The target is a bacterial tRNA/rRNA methyltransferase SpoU type domain-containing protein.

Target sequence: MPPKIYIVLNNIRSAWNVGAIMRTCDALEMKMILIGYTPKPIGSNLKLITKTAIGAENTVPWEHYDHYQSALQRYSKNCYHYGIEIDVTSVDIVDYLFNQRKLHQLLNQNPIEKSSIFLWLGNEIHGLEQDLMSQMTANLHLYMQGTKESLNVSNCMTAVSYLFNTALRLDGDSN

Starting minibinder sequence: SEYRRALMRMAEQIQASIGILDKIQKFLKKQMEDDDDDDDDDDEDEIEEFLEFIAEMKADQKRLLNAIMAQLS

Folding the sequences together gives this model.
């Protein structure tokens, strides 16, 4: 069985972006962690999230934490955290996953069935905090020719999620 | 390759999303046209803001899809 994947939204501002990301999580059977002021699918924000989630808000499991440190403390053993951010220390996600096969190497050292993968996305304007990025297993960036750096965060996360999901499925299959 | 399989799965999801957003956009635009001035208030401003978000999202998704298809060619 492949590792569980969590999408972690650290201080995302837009409820419409949260809902769009929920659709990807529903499609790939992923769970969500909502941190800080990221809108939750309850109360007044539910109406906004529903506009883009289109039912996914009823099926995608989610948790909330007031600060990212609480999530890191909860998910520490056999938990691999990836910051999705353009930074001087980040590496190309395609190279990491498919050329160097770093995720495959890491999971071979530990029980795959007890491993969990966390893909972190930060604020639409400010990104991920440096202290948070320093605690990641690795920081990765997505480069697609013709898209520069201006992909909407939900579309970026969709691409990243399919890259990880495919890499994990093929590592779990012996084909 | 594994990467090409990931790209094909991405393209399929993005194409489906563009279709859904297109339907939502068309529905809301028609609803505003049929309203005949019954309307005036905050709901119409919110609908316009959401339509703007949808338009930007569709444009972004089309740009990403084009990049994916270029790599698959």
């Amino acid at each position: 069985m492949p590792p569980k994947i969590y999408i972690v939204l650290n201080n995302i501002r837009s409820a419409w972006n949260v809902g769009a990301i929920m659709r990807t999580c529903d499609a790939l059977e992923m769970k969500m962690i909502l941190i800080g002021y990221t809108p939750k699918p309850i109360g007044s924000n539910l109406k906004l999230i529903t506009k883009t989630a289109i039912g996914a808000e009823n099926t995608v499991p989610w948790e909330h934490y007031d600060h990212y440190q609480s999530a890191l403390q909860r998910y520490s053993k056999n938990c691999y955290h990836y910051g999705i951010e353009i930074d001087v220390t980040s590496v190309d996600i395609v190279d990491y996953l498919f050329n160097q096969r770093k995720l495959h190497q890491l999971l071979n050292q530990n029980p795959i069935e007890k491993s969990s993968i966390f893909l972190w996305l930060g604020n639409e304007i400010h990104g991920l905090e440096q202290d948070l990025m320093s605690q990641m297993t690795a920081n990765l960036h997505l480069y697609m020719q013709g898209t520069k750096e201006s992909l909407n965060v939900s579309n970026c996360m969709t691409a990243v999620s399919y890259l990880f999901n495919t890499a994990l499925r093929l590592d779990g299959d012996s084909n | 390759s594994e990467y090409r399989r990931a790209l094909m799965r991405m393209a399929e999801q993005i194409q489906a999303s563009i279709g859904i957003l297109d339907k939502i956009q068309k529905f809301l635009k028609k609803q505003m046209e049929d309203d005949d001035d019954d309307d005036d208030d905050d709901d119409e401003d919110e609908i316009e803001e959401f339509l703007e978000f949808i338009a930007e999202m569709k444009a972004d998704q089309k740009r990403l899809l084009n990049a994916i298809m270029a790599q698959l060619s």

All structures and binding changes here were predicted by a computational model, not observed.

In the first trial, the Y3F/D60I variant was predicted to lose much of the starting design's affinity. The binder's Tyr3 had packed against the target's Val94, Phe98 and Leu163, while its Asp60 hydrogen-bonded to target Asn155 and the Asn152 backbone. Isoleucine cannot make those bonds, a plausible cost, but the variant could not be placed reliably and neither edit was tested alone. The starting design remained the reference, the best so far.

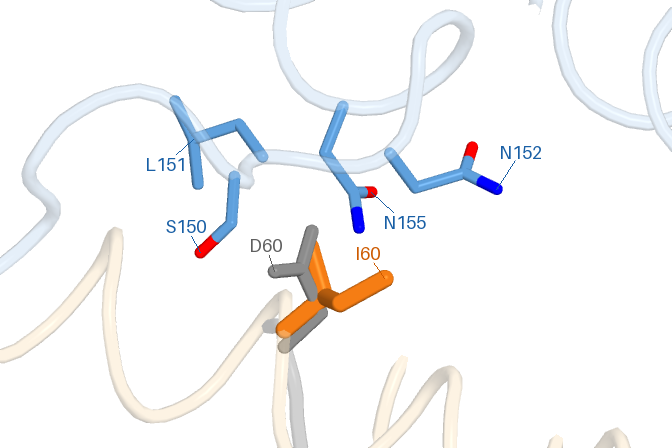
D60I laid onto the earlier design's pose near target Leu151, Asn152 and Asn155, with the old side chain gray, the new one orange and target residues blue. Here and below, any dashes link polar atoms that lie close in one sampled model; the text follows the consensus of the predictions, so the two can differ.

Our model suggested that R9M/Q13L/E49M greatly hindered recognition of the target. On the binder's first helix, Arg9 had hydrogen-bonded to target Asn165 and Thr166, and Gln13 to Tyr162; binder Glu49 only grazed target Trp16. No dependable pose emerged, perhaps because the greasy replacements left those polar partners unsatisfied.

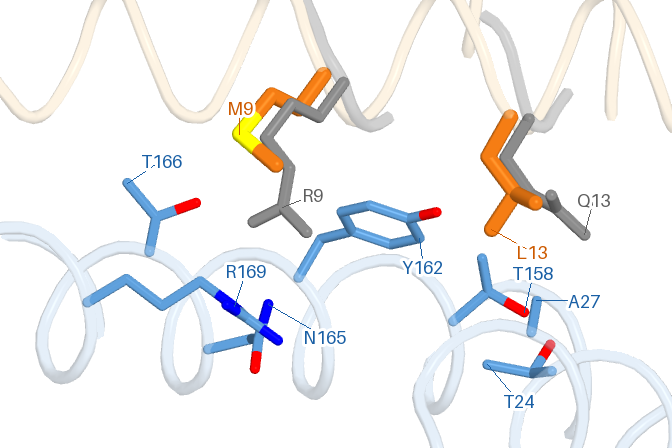
R9M and Q13L beside target Tyr162, Asn165, Thr166 and Arg169.

E2K/L7E/Q13M seemed to diminish predicted affinity sharply. The edits reversed the charge that had paired binder Glu2 with target Arg101, put an acid near target Met144, and again removed the Gln13 hydrogen bond. With the binding mode uncertain, I could not apportion the blame.

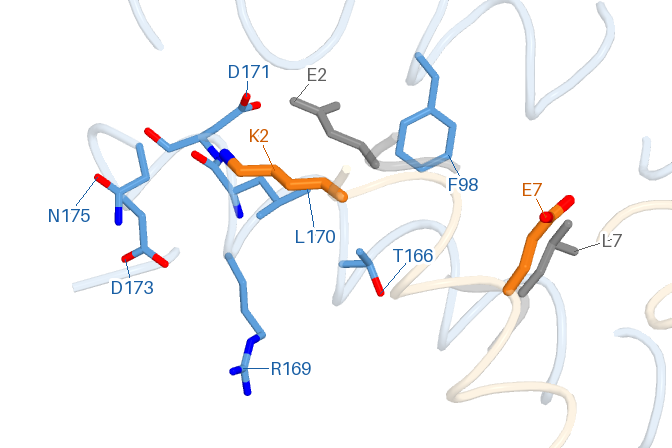
E2K and L7E laid onto the earlier design's pose near target Phe98, Arg169 and Leu170.

What E2W/L7F/R63Q did to modelled binding was weaken it considerably. The binder's Trp2 kept contact with target Leu170 but lost Phe98 and Arg101. Its Phe7 gained packing on target Met144 and Leu163, and its Gln63 on Thr147. Meanwhile, binder Tyr3 came off target Val94, and both Tyr3 and Ala6 came off Leu163. The added bulk may have pushed the first helix out of its seat.

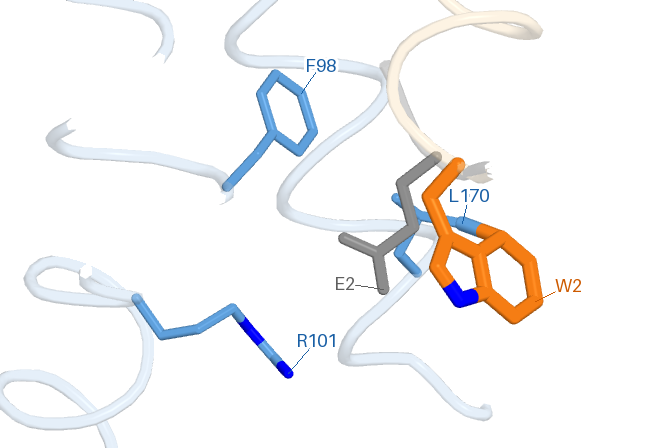
E2W with target Phe98, Arg101 and Leu170.

Next to the reference, the R63A/L64M variant was predicted to bind about equally well. Binder position 63 was marginal to the interface with either side chain. Met64 kept the leucine's contacts with target Met144 and Leu151 and also reached Asn155. Nearby, binder Asp60 traded packing on target Leu151 and Asn152 for a salt bridge to Lys148, and binder Ala67 left Met144. Gains and losses apparently cancelled, and neither edit was retained.

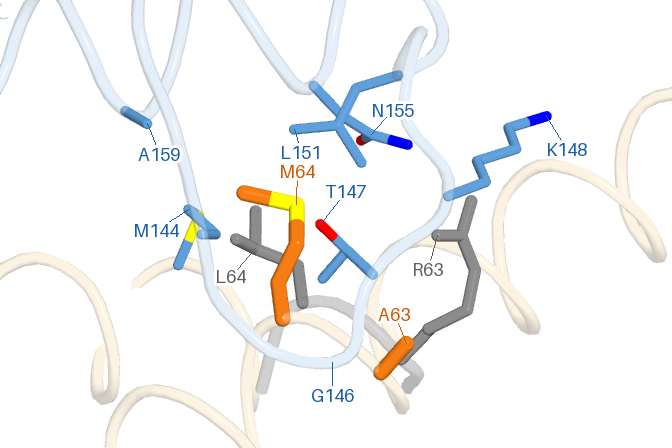
L64M and R63A among target Met144, Thr147, Leu151 and Asn155.

Judged against the reference, the R5K/M10Y variant's computed hold on the target was far looser. Binder Arg5 had rested on target Thr166 and Leu170, and binder Met10 on Ala159, Tyr162 and Leu163. Lysine preserves the charge, so I suspected that tyrosine's rigid, polar ring fitted the methionine's hydrophobic site poorly, though there was no trustworthy complex to check.

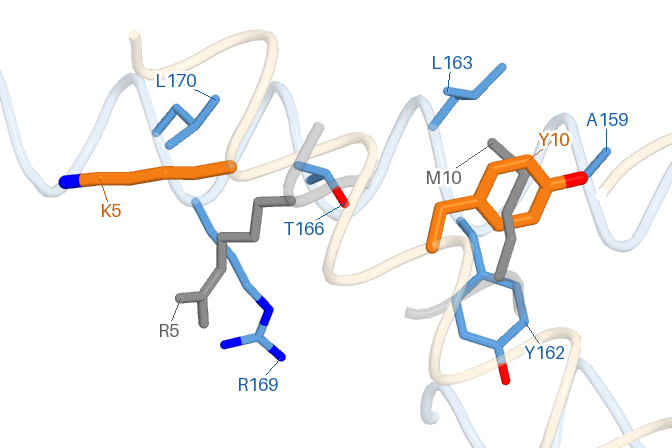
M10Y and R5K near target Ala159, Tyr162, Leu163 and Thr166.

The E2R/M10H/I20E variant was expected to lose a great deal of affinity. It again placed a positive charge near target Arg101 and a polar ring at binder position 10, and it charged position 20, which had only brushed target Arg23 and Ile54. The model found no convincing arrangement, leaving all three edits under suspicion.

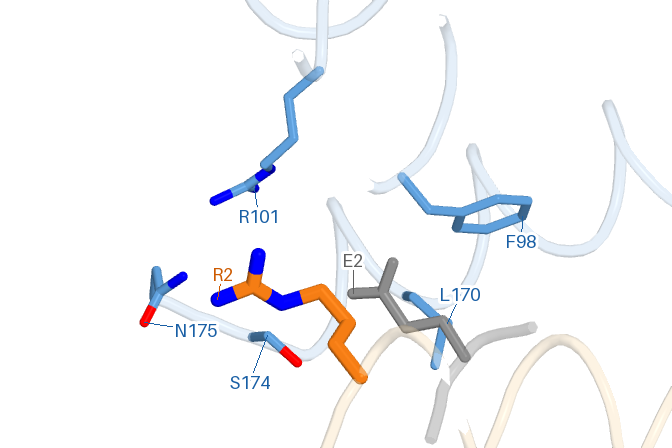
E2R near target Phe98, Arg101 and Leu170.

Our model suggested that E2A/M10L/D60E enhanced recognition of the target. Binder Ala2 touched only target Phe98, so the Arg101 salt bridge was dispensable in this combination. Leu10 stayed on target Ala159 and Tyr162 and exchanged Leu163 for Thr158, consistent with a site that prefers aliphatic side chains. Glu60, one methylene longer than aspartate, preserved the packing and both hydrogen bonds, although binder Leu64 slipped off target Leu151. These contacts did not clearly explain the gain. All three edits went forward in the new reference.

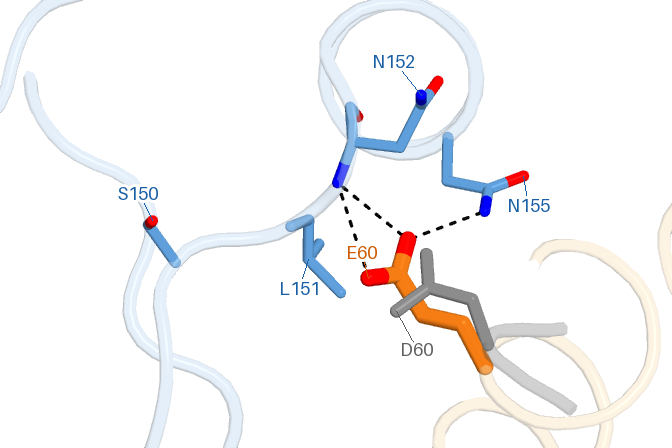
D60E beside target Ser150, Leu151, Asn152 and Asn155.

L7R/S17D/I68H seemed to cut predicted affinity severely. In the reference, binder Leu7 had no persistent target contact, Ser17 skimmed target Arg23, and Ile68 skimmed target Met144. Aspartate might have paired with that arginine, but no credible pose resulted. Such slight contacts could not explain the loss; replacing two hydrophobic residues may have disturbed the binder's own packing.

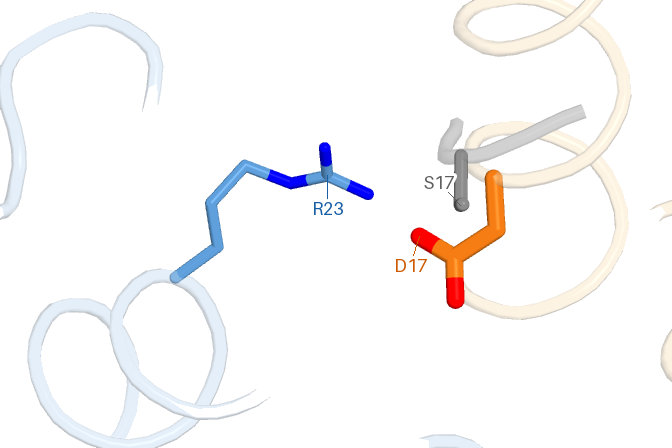
S17D laid onto the earlier design's pose beside target Arg23.

The predicted effect of R5E/F50L/M57Q on binding was to weaken it greatly. Binder Glu5 formed a salt bridge with target Arg169, and binder Gln57 hydrogen-bonded to Asn152, Ser154 and Asn155, where methionine had simply packed on the two asparagines. Leu50 kept target Trp16 and Lys51 but lost Thr52. The new polar bonds may not have repaid the cost of shedding water and giving up hydrophobic surface.

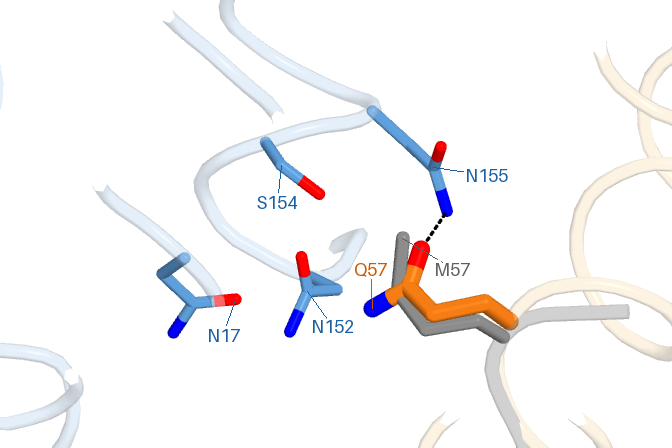
M57Q with target Asn17, Asn152, Ser154 and Asn155.

Compared with the reference, the A2T/E46Y variant bound far worse in the model. Tyrosine removed the salt bridge from binder Glu46 to target Lys51, while threonine put a β-branched residue, less comfortable in a helix, where binder Ala2 had met target Phe98. Either could have mattered, and the docking was too uncertain to say.

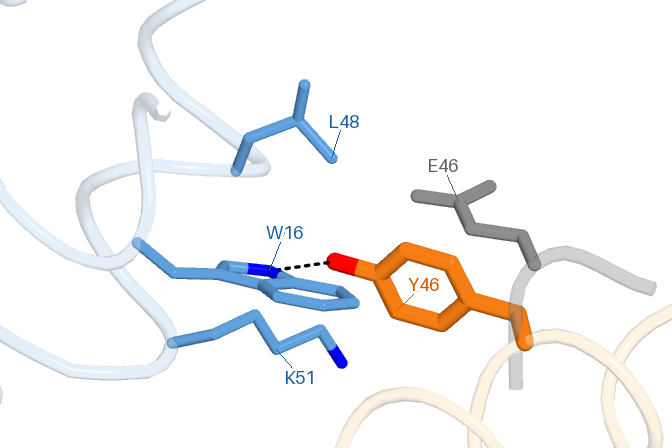
E46Y near target Trp16, Leu48 and Lys51.

Set against the reference, the I24V/E60V variant's predicted grip was much looser. Binder Ile24 had lain at the fringe, near target Lys51 and Ile54, whereas Glu60 had hydrogen-bonded to target Asn152 and Asn155. As with D60I, a variant with a branched hydrocarbon at position 60 had no well-defined pose, which strengthened the case for a polar group there.

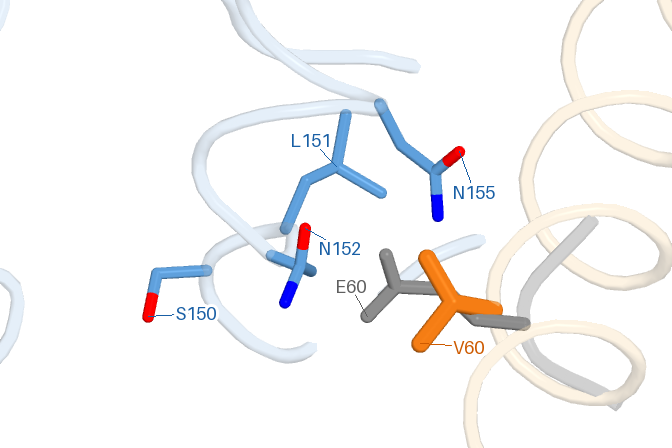
E60V laid onto the earlier design's pose near target Leu151, Asn152 and Asn155.

The Q13Y/L64M variant was predicted to gain affinity. Binder Gln13 had engaged only target Tyr162. Tyr13 gave up that hydrogen bond but packed on Ala27, Thr158 and Tyr162, and hydrogen-bonded to both the side chain and backbone of target Thr24. Binder Met64 extended its packing from target Met144 to Leu151 and Asn155. Since L64M had brought no net gain alongside R63A, the tyrosine was the likelier contributor, though it was never isolated. This variant became the reference.

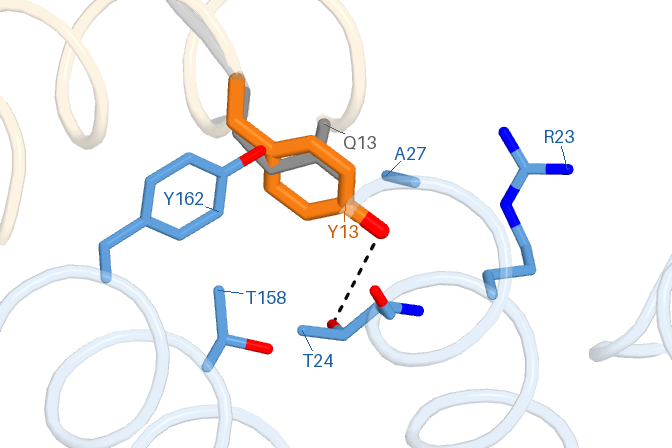
Q13Y among target Thr24, Ala27, Thr158 and Tyr162.

Our model suggested that R5E/F53W/E60Q did not appreciably affect recognition. Binder Glu5 lost the arginine's salt bridge to target Asp173. Trp53 stayed on target Trp16, added Ala20 and Thr52, and hydrogen-bonded to Asn17. Gln60 kept the bonds to target Asn155 and the Asn152 backbone, adding others to Glu149 and the Ser150 backbone. Position 60 thus appeared to need hydrogen bonding more than charge, and tolerance of R5E here pointed to F50L or M57Q in the earlier loss. The reference stood.

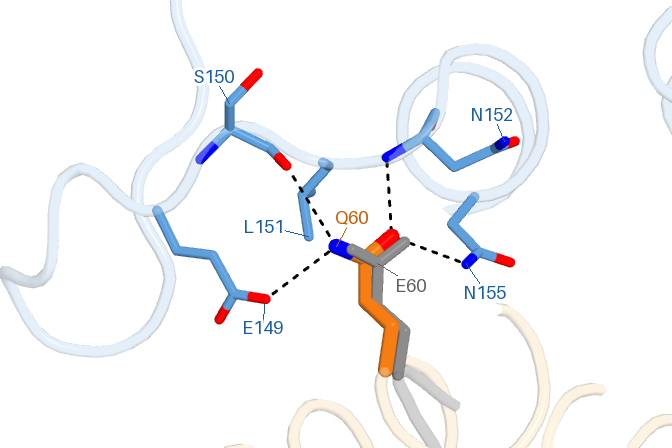
E60Q with target Glu149, Ser150, Asn152 and Asn155.

Y3F/Y13L seemed to reduce modelled affinity substantially. Binder Phe3 kept target Val94 and Phe98 but lost Leu163. Leu13 still packed on target Thr158 and Tyr162, but lost Ala27 and both bonds to Thr24. Binder Arg5, Ala6 and Arg9 also lost contacts, with target Leu170, Leu163 and Asn165 respectively, suggesting that the helix had loosened. Neither edit was kept.

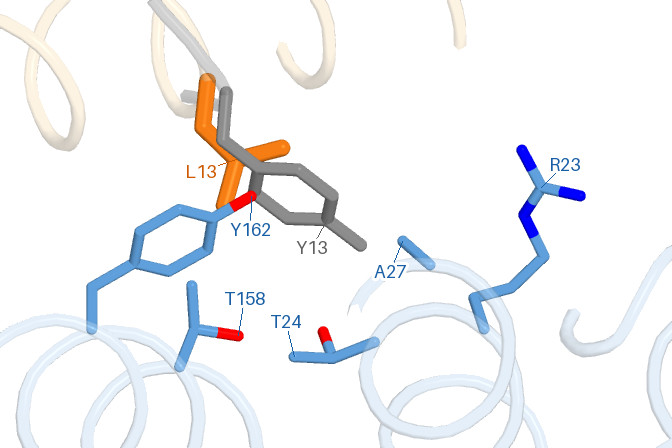
Y13L near target Thr24, Ala27, Thr158 and Tyr162.

The best design overall carried E2A, M10L, Q13Y, D60E and L64M. It had a confidently modelled interface and was predicted to bind far better than the starting design.

Final sequence: SAYRRALMRLAEYIQASIGILDKIQKFLKKQMEDDDDDDDDDDEDEIEEFLEFIAEMKAEQKRMLNAIMAQLS

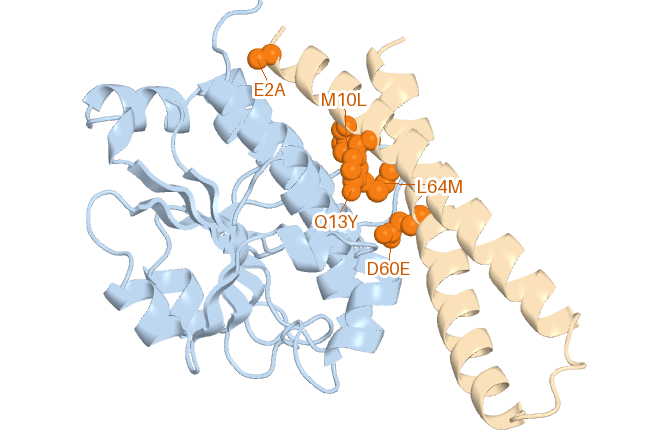
The whole final complex, with the target pale blue, the binder pale orange and side chains that differ from the start as orange spheres.

For this target, the predictions favored a first helix with small residues at binder positions 2 and 6 and tyrosine at 3, together covering target Val94, Phe98 and Leu163. Further along, they favored Arg9 bonding to target Asn165 and Thr166, an aliphatic residue at 10 against Ala159 and Tyr162, and a tyrosine at 13 that both packed and bonded to Thr24.

On the second helix, the favored design had aromatics at 50 and 53 against target Trp16, and methionines at 57 and 64 along target Met144, Leu151, Asn152 and Asn155. Position 60 suited an acid or amide able to bond to Asn155 and the Asn152 backbone.

The predictions argued against bulk or positive charge at binder position 2, bulk or charge at 7, polar rings at 10, and purely hydrophobic side chains at 13 or 60, although each was tested only alongside other edits. Extra contacts alone did not ensure better predicted binding, particularly where existing packing was given up.